# Substitutions in a nanobody designed against a putative bacterial nuclease

The target was a putative nuclease from a predicted bacterial toxin-antitoxin system, and the binder was a nanobody (VHH) of 124 residues.

Target sequence: MKFLIDECLSPDLVLVAQQVGHEAHHLVRIGKAGWKDWNVLRYVADGDFVLVTNNASDFRRLYAVQPLHAGLVIIIPNVGRVVQRQLFKAALDQLAELGEPVNQVLEIDLVGDEVTIGVYDLPVET

Starting nanobody: EVQLVESGGGLVQPGGSLRLSCAASGFTFSDSDMSWVRQAPGKGLEWIGRIYTGGLTINNPSLKSLVTISRDNSKNTLYLQMNSLRAEDTATYYCAKPKMGGIRIGSPEAYDYWGQGTTVTVSS

Backbone model:
């Protein structure tokens, strides 16, 4: 899979994805820091990237009107980079079970020391 | 030589609790993620959960909050706590050491090393 890591997340997540054989890029490292959400959405659509973001509300709305997308991963909690790497590793383990998350959203959250993952379709099928 | 040795299995009544242990040797335990996997008689492998090096866990959603995975890095030991056991939980329970890579966590190919397993029987 190909991942694009949002600027609000640690660049270390690129290494996490690469260690399990995925392609990944971070917005800051490719010179796209400060892009508005629509520019990010266009870039991920053109490249068939799975977007990884901390911005749940904005990207849920944007992806709700995308008839086809490669998938969205949302890391819900605001945590330090060590815990953030572990949450993303757990998301990658779940994606290995599910396959490519075409028109799906994975939301990763933390309750105590337990990682919880929700998966749902977006857009909702009509 | 990597070795994983499960213990703590046996006969337990329905509604009972059991804690399984996995003694690990031959690698740096604190640097490795670990998984529990089970196989009921005549069934395929079922992934129970994974614990990461930092101590976060993820469990198979179908097993809910009935299982708790923990580790003690000072003892090189992985634990599985099971509560409210049912007959359906009768299985051989394995600890397993994950490979590096994007292999499905429910696949036997996701793991480099397996224990011999410990058998849990839930019966009146």
């Amino acid at each position: 899979m190909k991942f694009l890591i949002d600027e609000c997340l640690s660049p270390d997540l690129v290494l996490v994805a690469q260690q399990v054989g995925h392609e990944a890029h971070h917005l800051v490292r490719i010179g796209k820091a400060g892009w508005k959400d629509w520019n990010v959405l266009r870039y991920v659509a053109d490249g068939d990237f799975v977007l990884v973001t901390n911005n749940a509300s904005d990207f849920r709305r944007l992806y709700a009107v995308q008839p086809l997308h490669a998938g969205l991963v949302i890391i819900i909690p605001n945590v330090g980079r060590v815990v953030q790497r572990q949450l993303f590793k757990a998301a990658l383990d779940q994606l290995a079970e599910l396959g490519e998350p075409v028109n799906q959203v994975l939301e990763i959250d933390l309750v105590g020391d337990e990682v919880t993952i929700g998966v749902y379709d977006l857009p909702v099928e009509t | 030589e990597v070795q994983l040795v499960e213990s703590g299995g046996g006969l337990v009544q329905p509604g009972g609790s059991l804690r399984l242990s996995c003694a690990a040797s031959g690698f740096t335990f604190s640097d490795s993620d670990m998984s529990w996997v089970r196989q009921a008689p005549g069934k395929g492998l079922e992934w129970i959960g994974r614990i990461y090096t930092g101590g976060l866990t993820i469990n198979n959603p179908s097993l809910k909050s009935l299982v708790t995975i923990s580790r003690d890095n000072s003892k090189n030991t992985l634990y599985l706590q099971m509560n409210s056991l049912r007959a359906e939980d009768t299985a051989t329970y394995y600890c397993a050491k994950p490979k590096m890579g994007g292999i499905r966590i429910g696949s036997p190919e996701a793991y480099d090393y397996w224990g011999q397993g410990t058998t849990v029987t839930v019966s009146s």

Residues are numbered sequentially along each chain, without an antibody numbering scheme. All structures and outcomes described here were computed, and none was measured in an experiment.

## The site

The site combined a helical surface with a neighbouring strand. On the helix, target Lys89 formed a salt bridge with binder Asp33 of CDR1, and target Asp93 formed another with binder Arg50 of CDR2. Binder Tyr52 lay against target Lys89 and Ala90 and hydrogen-bonded to Asp93.

Further along CDR2, Leu56 sat among target Gln86, Leu110, Asp113 and Val115, while Thr57 paired its backbone with those of target Asp113 and Val115. Binder Ile58 rested on target Ile117, and binder Asn59 hydrogen-bonded to target Glu114. CDR3 reached target Val20 through Gly102 and gathered residues 104 to 106 around target Glu97.

## Round 1: I58R and I105Y

Together, these substitutions were predicted to be helpful, and the variant became the best design so far. In CDR2, Arg58 kept the isoleucine's contact with target Ile117, and its polar tip added a hydrogen bond to Gln94. In CDR3, Tyr105 preserved the packing against target Asp93 and Glu97 and the backbone hydrogen bond to Glu97.

Elsewhere, target Gln86 gained contact with binder Tyr52 and hydrogen bonds to the backbones of binder Gly54 and Gly55, while binder Gly106 lost its bond to target Glu97. Better seating of CDR2 may explain the gain, but neither substitution could be credited alone.

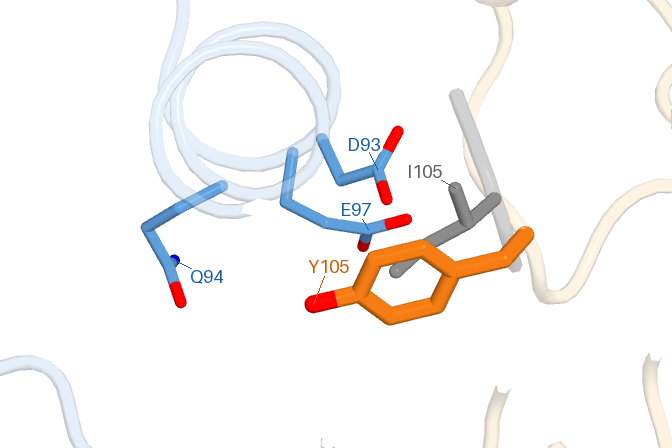
I105Y, with the old side chain in gray, the new one in orange, and target Asp93, Gln94 and Glu97 in blue. Throughout, dashed lines are the polar contacts of just the one model drawn; a bond that most other predictions lack is treated as absent in the text.

## Round 2: D33W and R104G

This pair was predicted to be severely harmful and was discarded. Binder Asp33 had paired with target Lys89, and binder Arg104 had leaned on target Glu97. The variant could not be placed reliably on the target. Tryptophan cannot form the salt bridge and glycine has no side chain to pack, so either loss could have mattered.

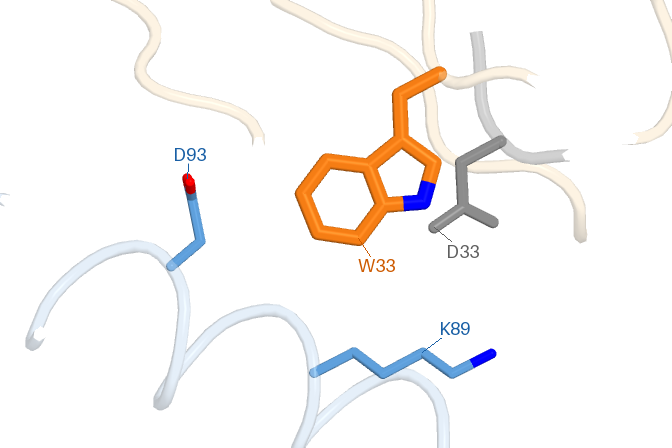
D33W beside target Lys89 and Asp93.

## Round 3: R104Y

Tyrosine at 104 was predicted to be harmless but no improvement, so arginine stayed. The ring lay against target Glu97 as arginine had, and binder Tyr105 gained a hydrogen bond to that glutamate. A positive charge at 104 thus appeared dispensable in this design.

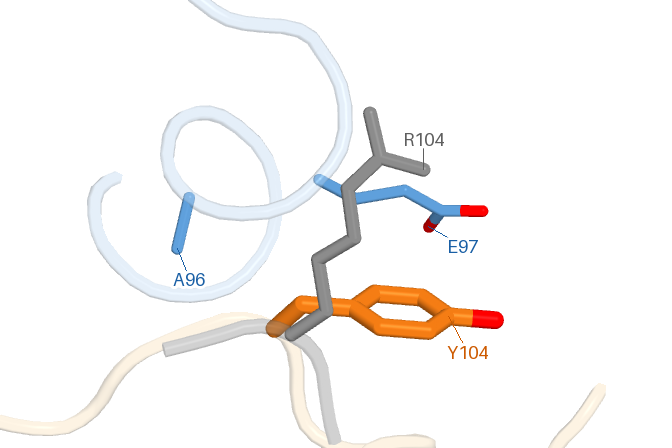
R104Y near target Ala96 and Glu97.

## Round 4: G54N and R104Y

The prediction for this combination was strongly harmful, and neither substitution was kept. Binder Gly54 had hydrogen-bonded through its backbone to target Gln86, and binder Arg104 had contacted target Glu97, but the variant gave no dependable structure for comparison. Since R104Y alone had been harmless in the same design, suspicion fell on G54N.

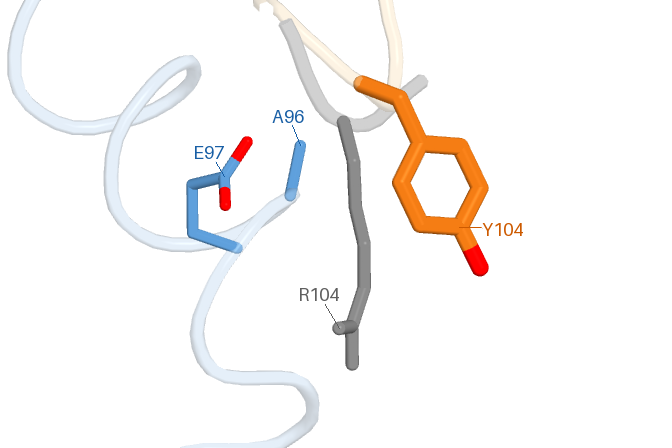
R104Y near target Ala96 and Glu97, with the variant superimposed on the earlier design's pose.

## Round 5: G55Y and T57L

These CDR2 substitutions were predicted to be harmful and were set aside. Binder Leu57 retained threonine's pairing with target Asp113 and Val115, which used only backbone atoms. Binder Tyr55, however, lost the glycine's backbone bond to target Gln86 and merely grazed Gln86 and Asp113. That loss was a plausible cause, although the leucine could not be cleared.

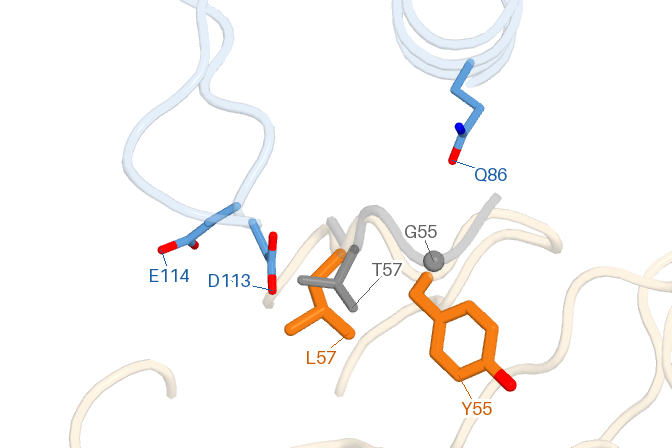
T57L and G55Y with target Gln86, Asp113 and Glu114.

## Round 6: Y52E

Glutamate at 52 was predicted to be very harmful, and tyrosine remained. The ring had covered target Gln86, Lys89 and Ala90 while hydrogen-bonding to Asp93. Without it, no convincing binding arrangement emerged. Glutamate probably both removed a broad packing surface and brought a negative charge close to target Asp93.

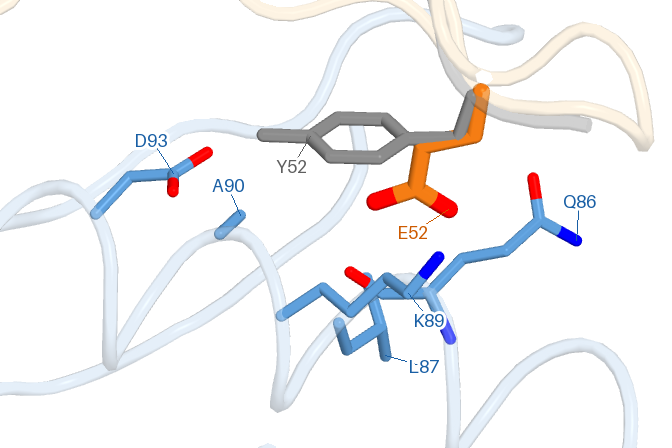
Y52E superimposed on the earlier design's pose, with target Gln86, Leu87, Lys89, Ala90 and Asp93.

## Round 7: Y105G

Removing the side chain at 105 was predicted to be harmful, so the change was dropped. Tyrosine had touched target Asp93 and Glu97 and bonded to Glu97 through its backbone. Glycine held no lasting contact, although binder Arg58 gained one with target Ala90. The loss of even the backbone bond suggested that glycine left this part of CDR3 too flexible.

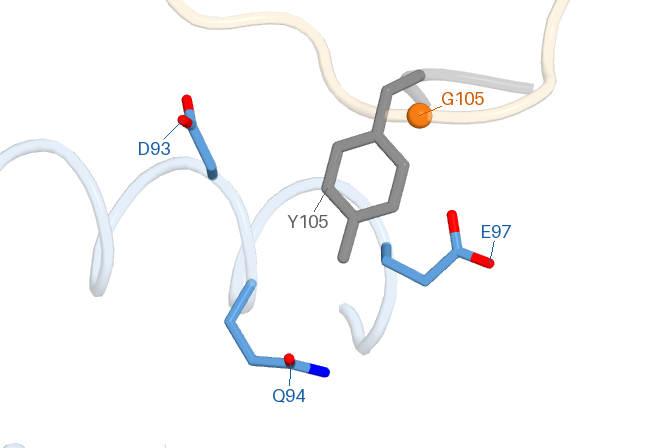
Y105G opposite target Asp93, Gln94 and Glu97.

## Round 8: Y105S

Serine at the same position was predicted to be helpful and entered the best design so far. It gave up the ring's packing but kept the backbone bond to target Glu97 and added a hydrogen bond from its hydroxyl. Binder Arg58 meanwhile shifted from target Ile117 to Ala90 and Asp93. Bulk was apparently unnecessary at 105, where a small polar side chain may have suited the acidic surface without loosening the loop as glycine could.

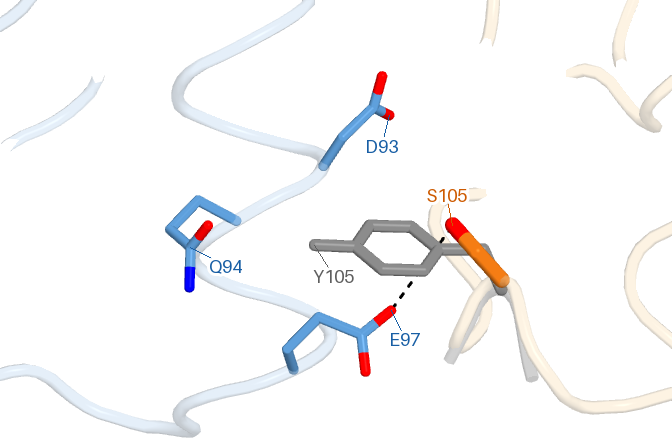
Y105S opposite target Asp93, Gln94 and Glu97.

## Round 9: R58N and R104K

A helpful effect was predicted for this pair, and both substitutions were carried forward. Binder Arg58 had contacted target Ala90, Asp93 and Gln94, with a hydrogen bond to the last, whereas Asn58 touched only Ala90. Binder Lys104 took over arginine's contact with target Glu97. Lys64 in the binder's framework came against target Glu114, and binder Ser105 lost its side-chain hydrogen bond. These contacts did not readily explain the improvement, and neither substitution was tested alone.

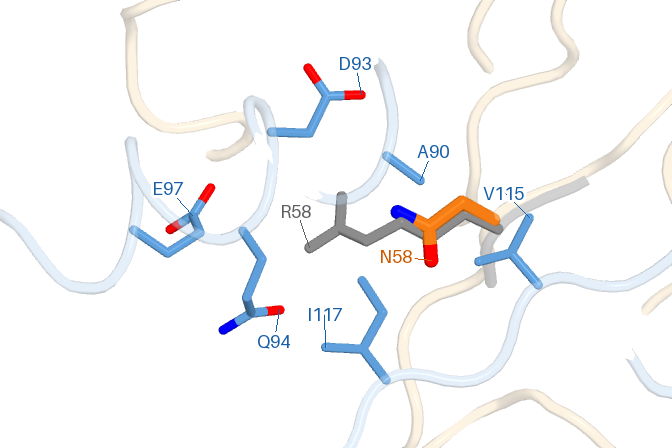
R58N among target Ala90, Asp93, Gln94, Glu97, Val115 and Ile117.

## Round 10: L56G and S105R

The two substitutions were predicted to be highly harmful and were rejected. Binder Leu56 had nestled among target Gln86, Leu110, Asp113 and Val115, with a backbone bond to Gln86, whereas glycine only brushed Gln86 and Asp113. Binder Arg105 kept serine's backbone bond to target Glu97 and added packing and a salt bridge there.

Elsewhere in CDR2, Tyr52 and Gly54 lost their hydrogen bonds, and Arg50 lost its packing against target Asp93 and approached the like charge of target Lys89. Removing a hydrophobic anchor probably outweighed anything the new salt bridge offered.

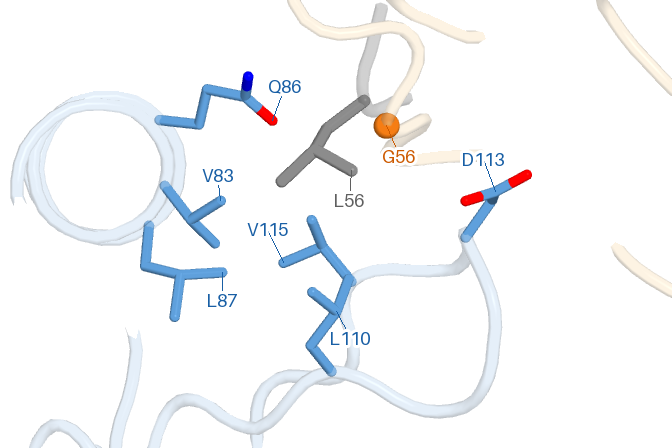
L56G among target Val83, Gln86, Leu87, Leu110, Asp113 and Val115.

## Round 11: G54N

On its own, G54N was predicted to be severely harmful, and glycine was retained. The glycine backbone had bonded to target Gln86, while the variant found no reliable placement, supporting the suspicion from round 4. This part of CDR2 may require backbone angles or a close approach that glycine accommodates best.

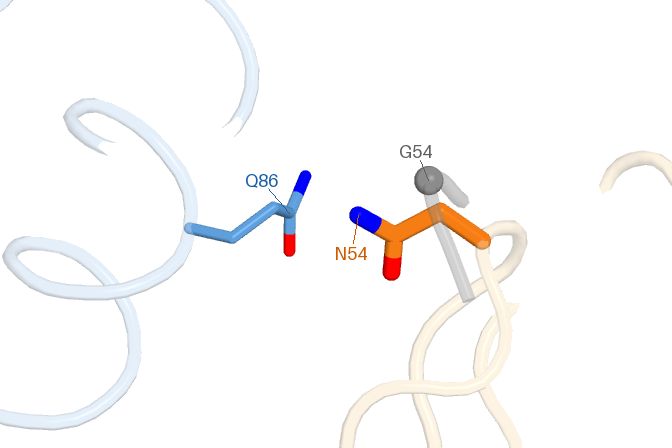
G54N next to target Gln86.

## Round 12: K104H and S105H

Histidines at both positions were predicted to be harmful and were not adopted. Binder His104 kept lysine's contact with target Glu97 and added a hydrogen bond. Binder His105 kept serine's backbone bond and added packing against target Asp93 and Glu97. The richer contacts left the poorer outcome unexplained.

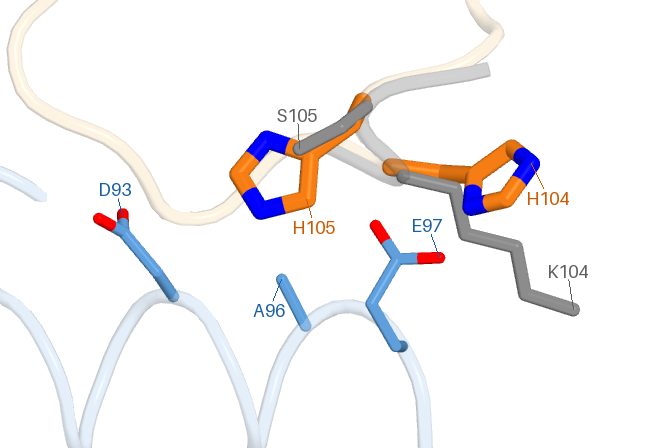
S105H and K104H with target Asp93, Ala96 and Glu97.

## Round 13: I103Y

This CDR3 substitution came out as harmless in the prediction, leaving the best design so far unchanged. Isoleucine had only skimmed target Ala96, and tyrosine skimmed Ala96 and Glu97, while binder Ser105 regained its side-chain bond to target Glu97. Position 103 seemed too peripheral for the exchange to matter.

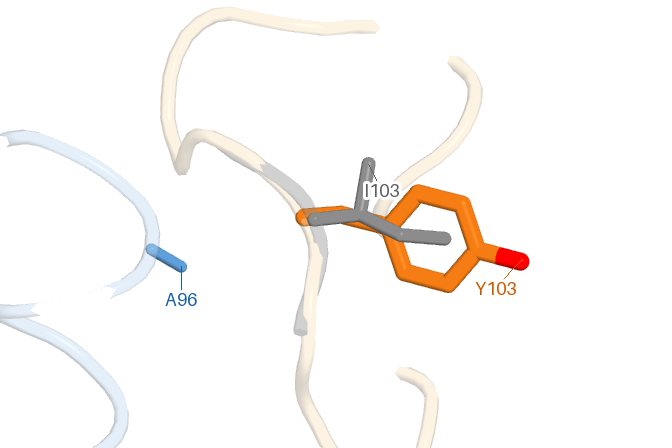
I103Y near target Ala96.

## Round 14: R50S and T57I

Predicted to be very harmful, this pair was discarded. Binder Arg50 had lain against target Asp93 in a salt bridge, whereas serine made no persistent contact. Binder Ile57 preserved the backbone pairing with target Asp113 and Val115. Binder Gly54 and Gly55 also lost their bonds to target Gln86, and binder Lys64 left target Glu114. The missing salt bridge was the likelier cause, though it was not isolated.

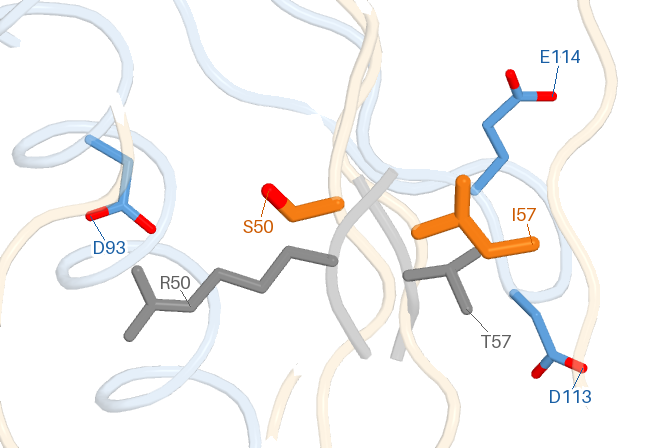
T57I and R50S with target Asp93, Asp113 and Glu114.

## Round 15: N59Y and K104Y

The two tyrosines were predicted to be strongly harmful, and neither was kept. Binder Asn59 had hydrogen-bonded to target Glu114 and binder Lys104 had rested on target Glu97, but the variant's position was too uncertain to assign contacts. A bulky ring at 59 may have fitted poorly beside the strand. Tyr104 could also have contributed, since it had been harmless only in an earlier design.

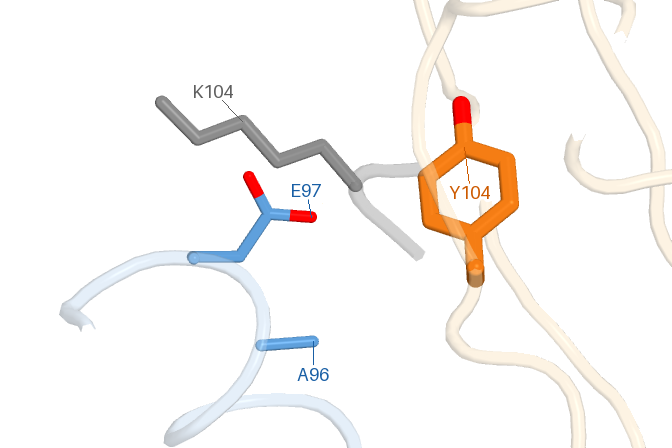
K104Y near target Ala96 and Glu97, with the variant superimposed on the earlier design's pose.

## Round 16: K104Y and Y111F

A severely harmful effect was predicted for these CDR3 substitutions, which were dropped. Binder Tyr104 lay against target Asp93, whereas lysine had contacted Glu97. Binder residue 111 made no sustained target contact in either form. Binder Arg50 lost its packing against target Asp93, and binder Gly54 and Gly55 lost their bonds to target Gln86. The new tyrosine may have disturbed Arg50, or the hydroxyl at 111 may have supported the loop's shape, but the pair could not separate these explanations.

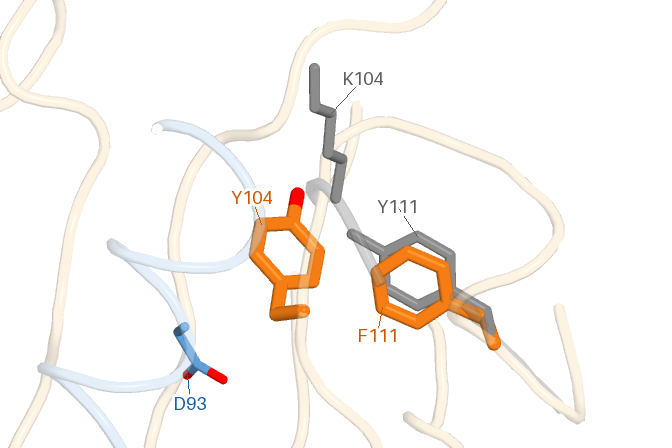
K104Y and Y111F with target Asp93, with the old binder superimposed on the new pose.

## Round 17: G55S and L56Y

Changing these CDR2 neighbours was predicted to be highly harmful, and the best design so far stood. Both had bonded through their backbones to target Gln86, and the leucine had fitted among target Gln86, Leu110, Asp113 and Val115. The variant yielded no trustworthy complex. Tyrosine may have been too large for that space, or serine may have strained the loop.

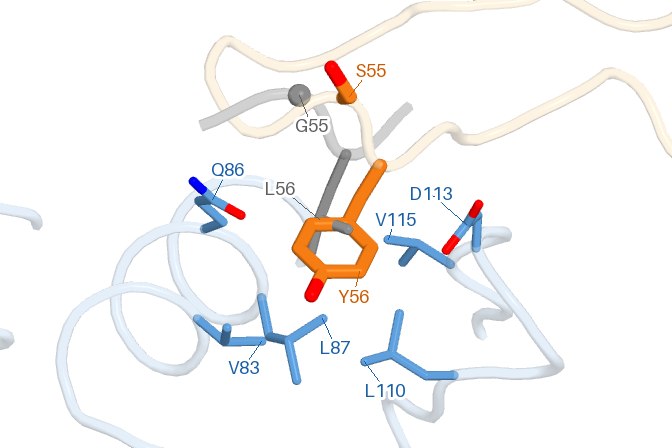
L56Y and G55S among target Val83, Gln86, Leu87, Leu110, Asp113 and Val115.

## The final design

The best design overall came from round 9 and differed from the start by I58N, R104K and I105S. It was predicted to be far better than the starting nanobody, and its interface was modelled with confidence.

Final nanobody: EVQLVESGGGLVQPGGSLRLSCAASGFTFSDSDMSWVRQAPGKGLEWIGRIYTGGLTNNNPSLKSLVTISRDNSKNTLYLQMNSLRAEDTATYYCAKPKMGGIKSGSPEAYDYWGQGTTVTVSS

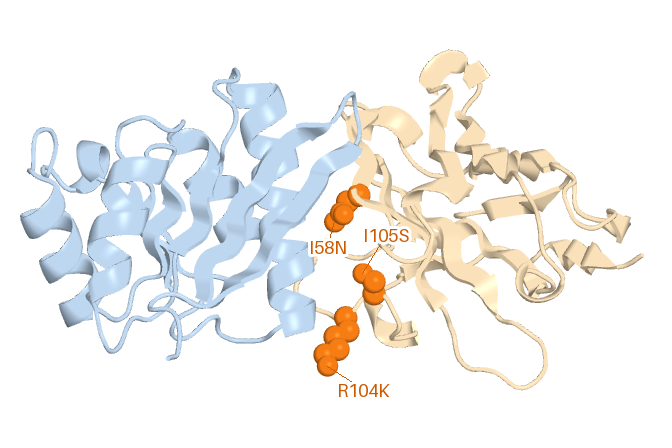
The whole final complex, with the target in pale blue, the binder in pale orange and the side chains that differ from the start as orange spheres.

## What the target wanted from a binder

The predictions favored an interface centred on CDR2. Against the helix, they favored an acidic residue at binder position 33 for target Lys89, a long basic one at 50 for target Asp93, and tyrosine at 52 for both packing and hydrogen bonding. Binder glycines 54 and 55 presented their backbones to target Gln86, and leucine at 56 supplied hydrophobic contact with target Leu110 and Val115. Along the strand, the preferred design paired backbones through binder Thr57 and met target Glu114 with binder Asn59 and Lys64. Of these positions, only 52 and 54 were tested singly.

Around target Glu97, the predictions favored a small polar serine at binder position 105, and lysine at 104 in combination with asparagine at 58. Binder Met100 also contacted target Gln19, while binder position 103 tolerated tyrosine.

The clearest things to avoid in the binder were glutamate at 52, asparagine at 54 and glycine at 105. Paired substitutions also argued against breaking either salt bridge, resizing Leu56, or introducing rings at 55, 59 or, in the final design, 104. Extra contacts with target Glu97 were no guarantee of a better prediction.